Target, cytochrome c from Campylobacterales (possibly a single domain): MKNIFKRLLITLFAVGSFSLLSASEMYIFQTANVKIDNNKAKLYIGTPVKVLKDVDDKNSLVEFSGMVFGNKLYINKDKSLLLASVEKSTFGKDGETKKVQAIIEKGYLASNPLEIWEEHEEFFYENCTQCHAAHAPTEHSMLEWDAILQTMNGFAQLDEEEAAYLARFVKATSNNGFYPKTKK

Starting minibinder, 64 residues: SFEPAKRIVRELREIAKNTPEFQLTLRTLQKRVDRAEAAGDSPDEVLAAAQRQENVIRRMGLDQ

This is the structural model for those sequences.
């Protein structure tokens, strides 16, 4: 008889002190030189990262996932957006998804992606307001933007660096880029 | 006057001359300043943009 009451008491005390440990999503404010798996690496502007913890007053441990293609991690198998690259090594077997960690200075982390892209957005509207090409980045997918940019870049007479600058912005802010409106 | 914006952009390009990740943003900002001046626009928006980049350079510690 007494054992039944002990089981009930144990069940009632299962409402535990649950500490919410949440990692915050932040974004790479500017392309950073980091180390990934002890290799020199770049972590590219705009990339979403999960902040796991502060390492010290100036540095945080961050985590992100990407699809492996040699020494590069991409957002997807179509290689639509480069997330990271390593020197003198590879991330692993091509086509695999890999989760990686890096230590980064907190100045390279933004909580609001709009802070990252303000000058890119102004460049986009200044160079793409010609009579038939004005599109909001969120109106298209990354693959649709690849097709649009082939026509727009030639029309706008962008050099290779300007074309890459524009491409990263419109694809990062596209409807399936880094910051899609998602269900919780 | 556009001279404050021009001065800031010029100084930032020198500070960041060995940091290629910032060079394209600063180059496009310089073009934007020059276009606004040529068009007779107000300098206020490009001055604010230059000041934001000044704050970015400080945030990144590149001025030290």
């Amino acid at each position: 008889m007494k054992n039944i009451f002990k089981r009930l008491l144990i069940t009632l005390f299962a409402v535990g002190s649950f500490s919410l440990l949440s990692a915050s999503e932040m974004y790479i404010f500017q392309t950073a030189n980091v180390k990934i798996d002890n290799n020199k690496a770049k972590l590219y502007i705009g990339t979403p990262v999960k902040v796991l913890k502060d390492v010290d007053d100036k540095n945080s441990l961050v985590e992100f996932s990407g699809m492996v293609f040699g020494n590069k991690l991409y957002i997807n198998k179509d290689k639509s957006l480069l997330l990271a690259s390593v020197e003198k090594s590879t991330f692993g077997k091509d086509g695999e998804t890999k989760k990686v960690q890096a230590i980064i200075e907190k100045g390279y982390l933004a909580s609001n992606p709009l802070e990252i892209w303000e000058e890119h957005e102004e460049f986009f509207y200044e160079n793409c307001t010609q009579c038939h090409a004005a599109h909001a980045p969120t109106e298209h997918s990354m693959l649709e933007w690849d097709a649009i940019l082939q026509t727009m870049n030639g029309f706008a007479q962008l050099d290779e660096e300007e074309a890459a600058y524009l491409a990263r912005f419109v694809k990062a802010t596209s409807n399936n880029g880094f910051y899609p409106k998602t269900k919780k | 006057s556009f001279e404050p914006a021009k001065r800031i952009v010029r100084e930032l390009r020198e500070i960041a001359k060995n940091t290629p990740e910032f060079q394209l943003t600063l180059r496009t900002l310089q073009k934007r300043v020059d276009r606004a001046e040529a068009a007779g626009d107000s300098p206020d928006e490009v001055l604010a943009a230059a000041q934001r980049q000044e704050n970015v350079i400080r945030r990144m510690g590149l001025d030290q």

The site combined an acidic helical surface, including target Glu115, Glu118, Glu119, Glu122, Glu126, Glu161 and Glu162, with exposed aromatic residues and a loop bearing Phe29, Gln30 and Thr31. From the binder's second helix, Glu21 and Phe22 met target Gln30, Leu24 lay against target Tyr165, and basic side chains paired with the acids. From its third helix, Arg52 and Arg59 formed further salt bridges, while Val56 and Met60 rested on target Phe29.

All structures described here, and all gains, losses and neutral effects, were computed rather than measured. Each trial compared one mutation with the parent, the best design up to that point.

Where p.Leu24Tyr was made, predicted affinity slipped. Binder Leu24 had fitted against target Glu161, Glu162 and Tyr165, whereas the tyrosine variant could not be placed reliably on the target. A rigid phenol may have been too bulky here, although there were no dependable contacts to confirm this. Leucine was retained.

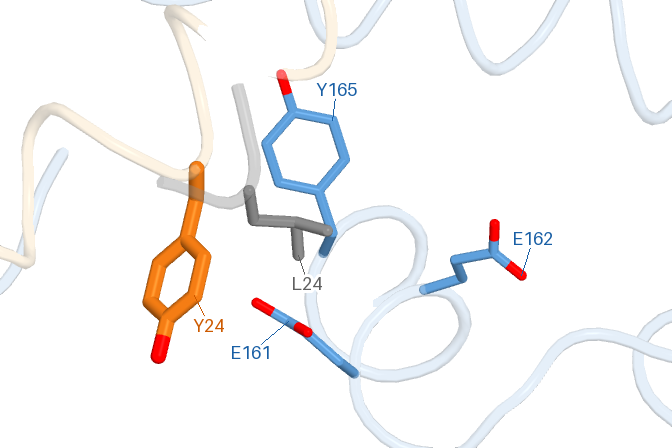
The p.Leu24Tyr mutation beside target Glu161, Glu162 and Tyr165, with the old side chain gray, the new one orange and target residues blue. These views use one predicted model apiece and draw its polar contacts as dashes; a bond that most other predictions lack is treated as absent in the text.

For p.Met60Phe, the predicted effect on binding was strongly favorable. Methionine on the third helix had touched target Phe29 and Tyr108; phenylalanine instead lay against Thr31 and Asn33 and made a backbone hydrogen bond to Tyr108. The binder shifted, its Thr25 gaining a backbone hydrogen bond to target Tyr165 and its Arg32 a salt bridge to Glu118, while its Glu21 left Gln30. The benefit may therefore have come from reseating the interface as well as from the ring itself. This variant became the parent.

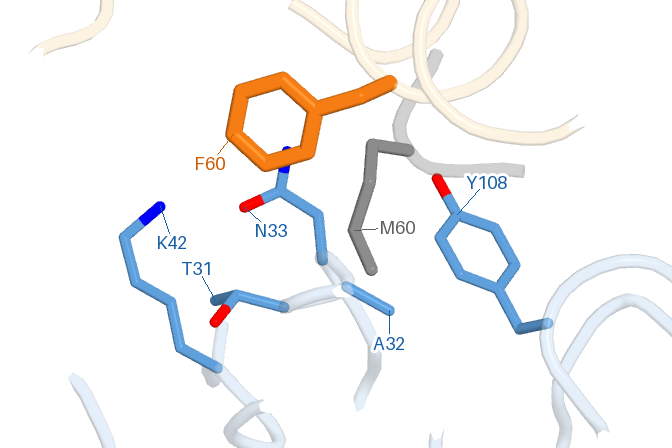
The p.Met60Phe mutation with target Thr31, Ala32, Asn33, Lys42 and Tyr108, the old binder overlaid on the new pose.

The p.Leu24Phe mutation was predicted to render the binder far less potent than the parent. The ring kept leucine's contacts with target Glu162 and Tyr165 and added Glu161, but the pose moved and binder Thr25 lost its hydrogen bonds to Tyr165. Together with the tyrosine result, this suggested that an aromatic ring fitted poorly where a branched aliphatic chain sat comfortably.

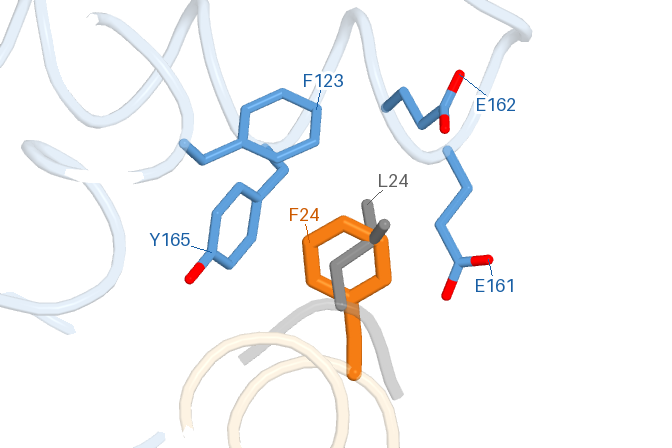
The p.Leu24Phe mutation with target Phe123, Glu161, Glu162 and Tyr165.

The modelled grip of the p.Phe22Tyr variant neither tightened nor loosened appreciably. Its ring still rested on target Gln30, and the added hydroxyl bonded to the backbone of Thr31. Losses elsewhere may have offset that bond: binder Arg59 gave up a salt bridge to target Glu105, and binder Phe60 lost its Thr31 contact and its hydrogen bond to Tyr108. The parent kept phenylalanine.

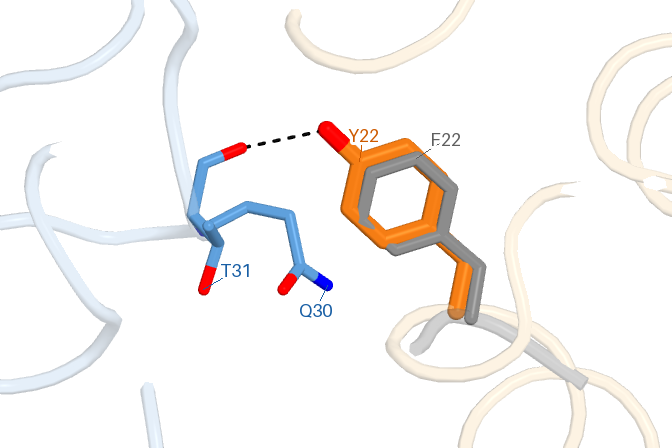
The p.Phe22Tyr mutation with target Gln30 and Thr31.

With p.Arg32Tyr, computed affinity fell sharply. Arginine had reached from the second helix to form salt bridges with target Glu118 and Glu119, and no trustworthy binding arrangement emerged for the variant. A neutral phenol cannot supply that charge pairing, which probably explained the loss.

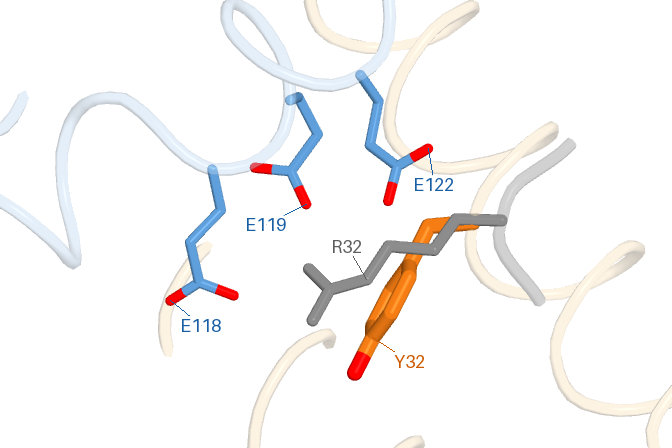
The p.Arg32Tyr variant overlaid on the parent's pose, with target Glu118, Glu119 and Glu122.

The predicted effect of p.Phe22Gly was strongly unfavorable. Without the ring, this position scarcely reached target Gln30, and binder Thr25 lost its backbone hydrogen bond to Tyr165. Glycine removes packing surface and tends to destabilize helices, and either effect could have contributed.

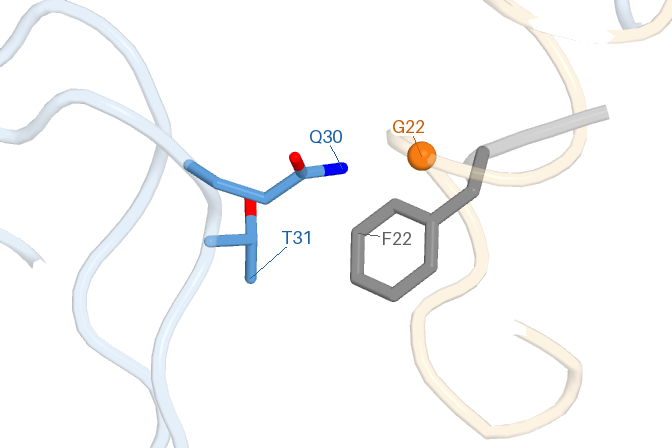
The p.Phe22Gly mutation with target Gln30 and Thr31.

The p.Glu21Phe mutation was expected to leave the binder much less potent. Glutamate had no persistent target contact in this parent, whereas phenylalanine lay against Gln30 and Thr31. However, binder Phe60 lost its own contact with Thr31, and the backbone hydrogen bonds from binder Thr25 and Phe60 disappeared. The new packing seemingly came at the expense of more useful interactions.

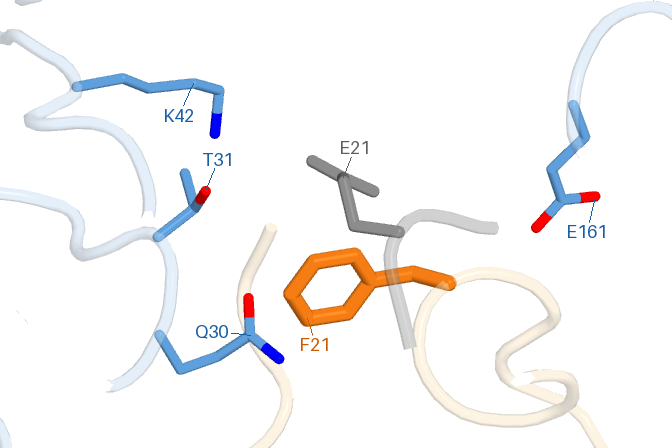
The p.Glu21Phe mutation with target Gln30, Thr31, Lys42 and Glu161.

The predicted grip of the p.Arg59Ala variant tightened. Alanine surrendered the salt bridge to target Glu105 but still touched both Glu105 and Tyr108. Binder Phe60 traded packing against Thr31 for packing against Tyr108, and binder Glu21 regained its backbone hydrogen bond to Gln30. A small, helix-favoring residue may have let the third helix settle more comfortably, outweighing the lost ion pair. The variant, carrying p.Arg59Ala/p.Met60Phe, became the parent.

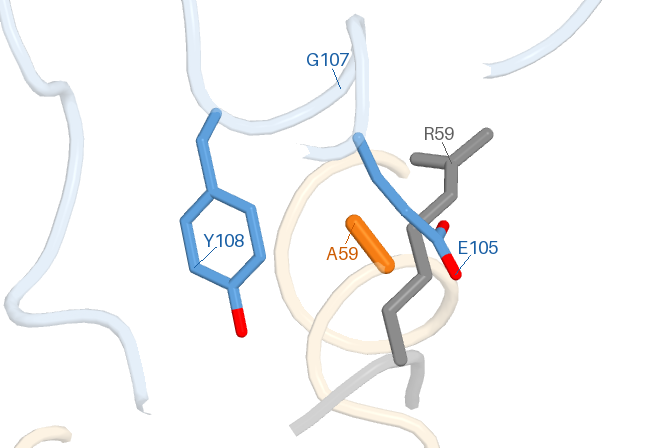
The p.Arg59Ala mutation with target Glu105, Gly107 and Tyr108.

Where p.Ala59His was introduced, modelled affinity declined. Alanine had nestled against target Glu105 and Tyr108, but histidine only grazed Glu105, and binder Glu21 and Thr25 lost their backbone hydrogen bonds to the target. Since alanine outranked both arginine and histidine, small size appeared to matter here.

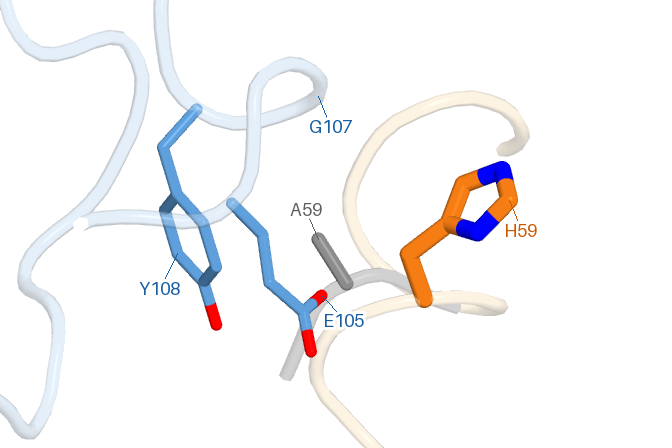
The p.Ala59His mutation with target Glu105, Gly107 and Tyr108.

For p.Gln53Lys, the computed effect on binding was unfavorable. Both side chains at this third-helix position touched target Phe29, but binder Glu21 lost its bond to Gln30 and binder Phe60 its packing against Tyr108. The local contacts did not explain the decline. The added positive charge found no salt bridge, despite the acidity of the site.

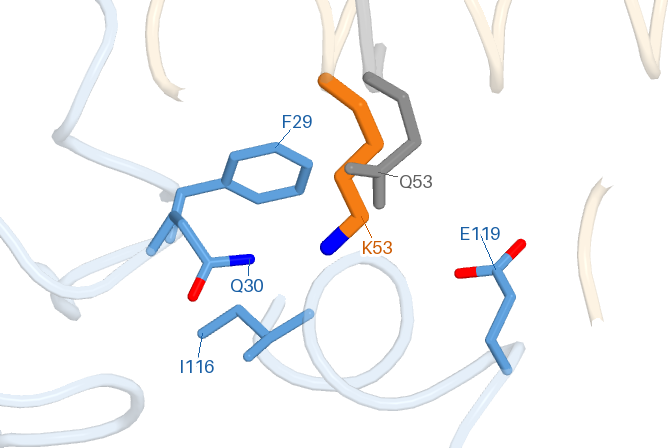
The p.Gln53Lys mutation with target Phe29, Gln30, Ile116 and Glu119.

The p.Lys31Asn mutation was predicted to leave the binder about as potent as the parent. Lysine on the second helix had paired with target Glu162 in the starting design, but in this parent it merely brushed Glu126, as did asparagine. Its charge thus seemed dispensable, and the accompanying loss of binder Thr25's backbone hydrogen bond carried no clear penalty. Lysine was retained.

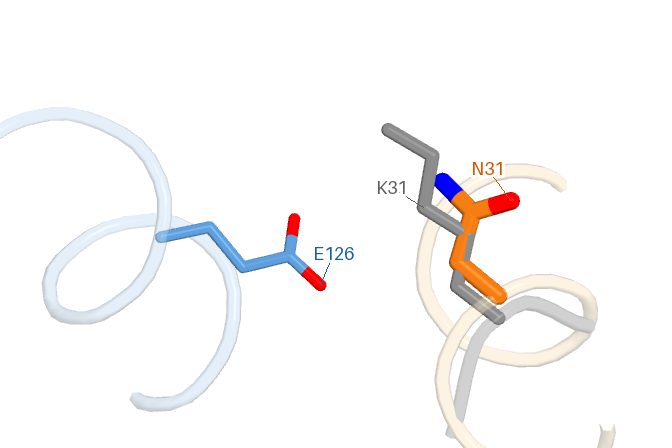
The p.Lys31Asn mutation with target Glu126.

The computed grip of the p.Thr25Trp variant loosened greatly. Threonine had sat against target Glu119 and bonded to Tyr165 through both side chain and backbone. Tryptophan spread across Phe29, Gln30 and Glu119 but made neither bond, and contacts changed along both binding helices. Broader coverage was apparently a poor substitute for a compact polar fit.

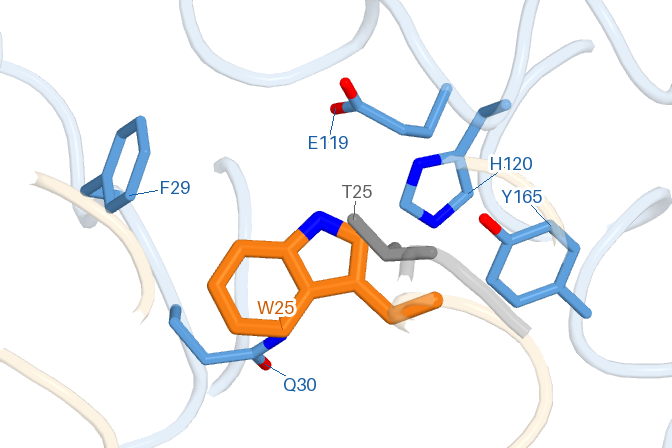
The p.Thr25Trp mutation with target Phe29, Gln30, Glu119, His120 and Tyr165.

Where p.Arg52Ile was made, predicted affinity dropped steeply. Arginine had lain against target Phe29 and Glu115 while forming salt bridges with Glu115 and Glu118; the variant's position on the target was uncertain. Isoleucine probably lacked both the reach and the charge for this mixed aromatic and acidic patch.

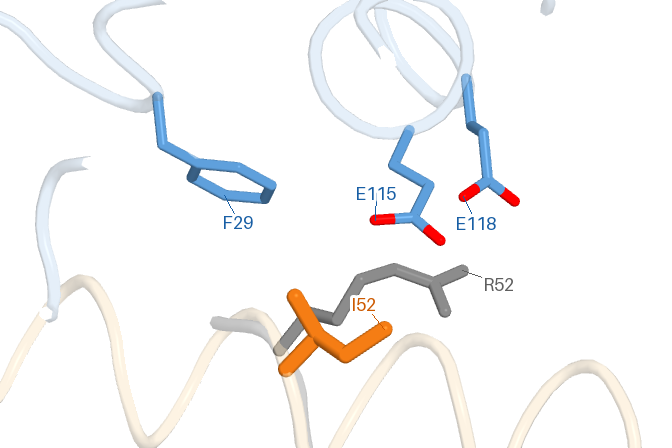
The p.Arg52Ile variant overlaid on the parent's pose, with target Phe29, Glu115 and Glu118.

The modelled effect of p.Phe22Leu was unfavorable. Leucine preserved the contact with target Gln30, but binder Glu21 and Thr25 lost their backbone hydrogen bonds, even as new contacts appeared, including binder Pro20 against target Glu161. A flat ring may have positioned the second helix better than a branched chain could.

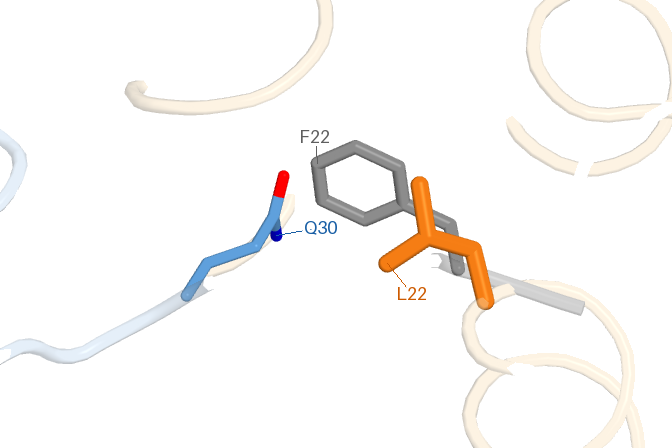
The p.Phe22Leu mutation with target Gln30.

The p.Asn55Arg mutation was predicted to render the binder more potent. Asparagine on the third helix had made no lasting contact, whereas arginine reached target Gly107, lay against it and hydrogen-bonded to its backbone. No other contacts changed, so the gain plausibly came from a long hydrogen-bond donor spanning the gap. This variant became the parent.

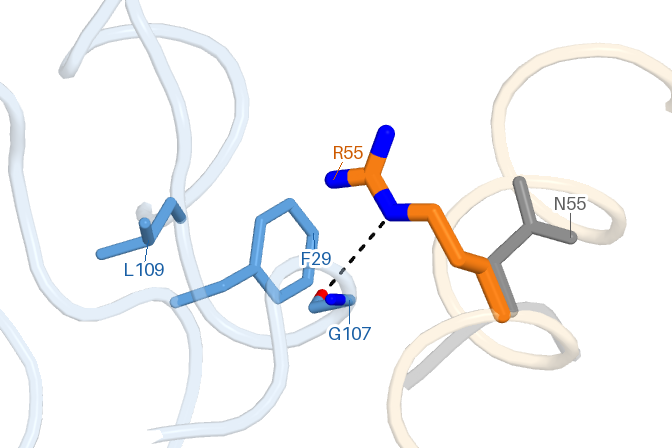
The p.Asn55Arg mutation with target Phe29, Gly107 and Leu109.

When p.Phe22Leu was applied to this new parent, the predicted grip again loosened. Leucine still touched target Gln30, but binder Glu21 lost both its backbone bond to Gln30 and its salt bridge to Lys42. The same outcome in two backgrounds strengthened the case for an aromatic residue at position 22.

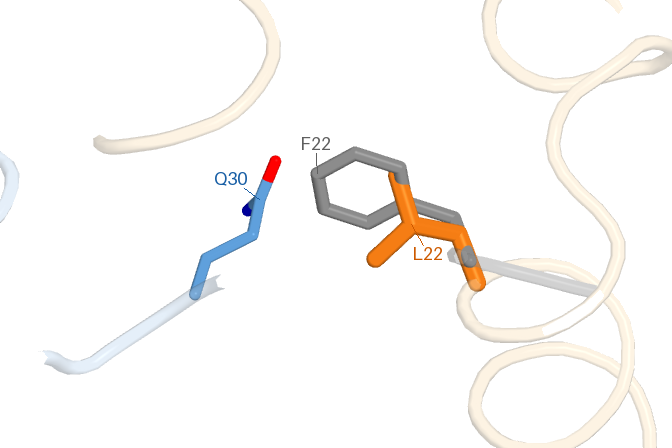
The p.Phe22Leu mutation in the Arg55-bearing binder, with target Gln30.

The best design of the series carried p.Asn55Arg/p.Arg59Ala/p.Met60Phe. Its interface was modelled with confidence, and its predicted binding was far better than that of the starting design.

Final sequence: SFEPAKRIVRELREIAKNTPEFQLTLRTLQKRVDRAEAAGDSPDEVLAAAQRQERVIRAFGLDQ

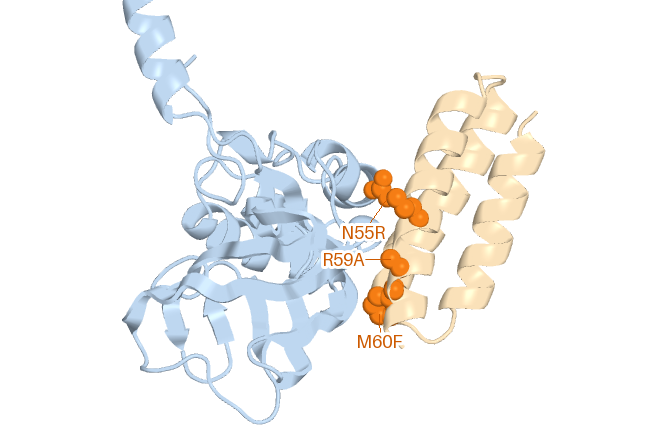
The whole final complex, with the target pale blue, the binder pale orange and the side chains of p.Asn55Arg/p.Arg59Ala/p.Met60Phe as orange spheres.

Against this target, the predictions favored precisely placed arginines: binder Arg32 and Arg52 facing the acidic stretch from target Glu115 to Glu122, and binder Arg55 reaching the backbone of target Gly107. On the binder's second helix, they favored an aromatic ring at 22 against target Gln30, with leucine at 24 and a small, hydrogen-bonding threonine at 25 beside target Tyr165. On the third, they favored alanine at 59 and phenylalanine at 60 around target Tyr108. Binder position 31 tolerated the loss of its charge. The choices to avoid were aromatic bulk at 21, 24 or 25, glycine or leucine at 22, uncharged replacements at 32 or 52, lysine at 53 and large side chains at 59.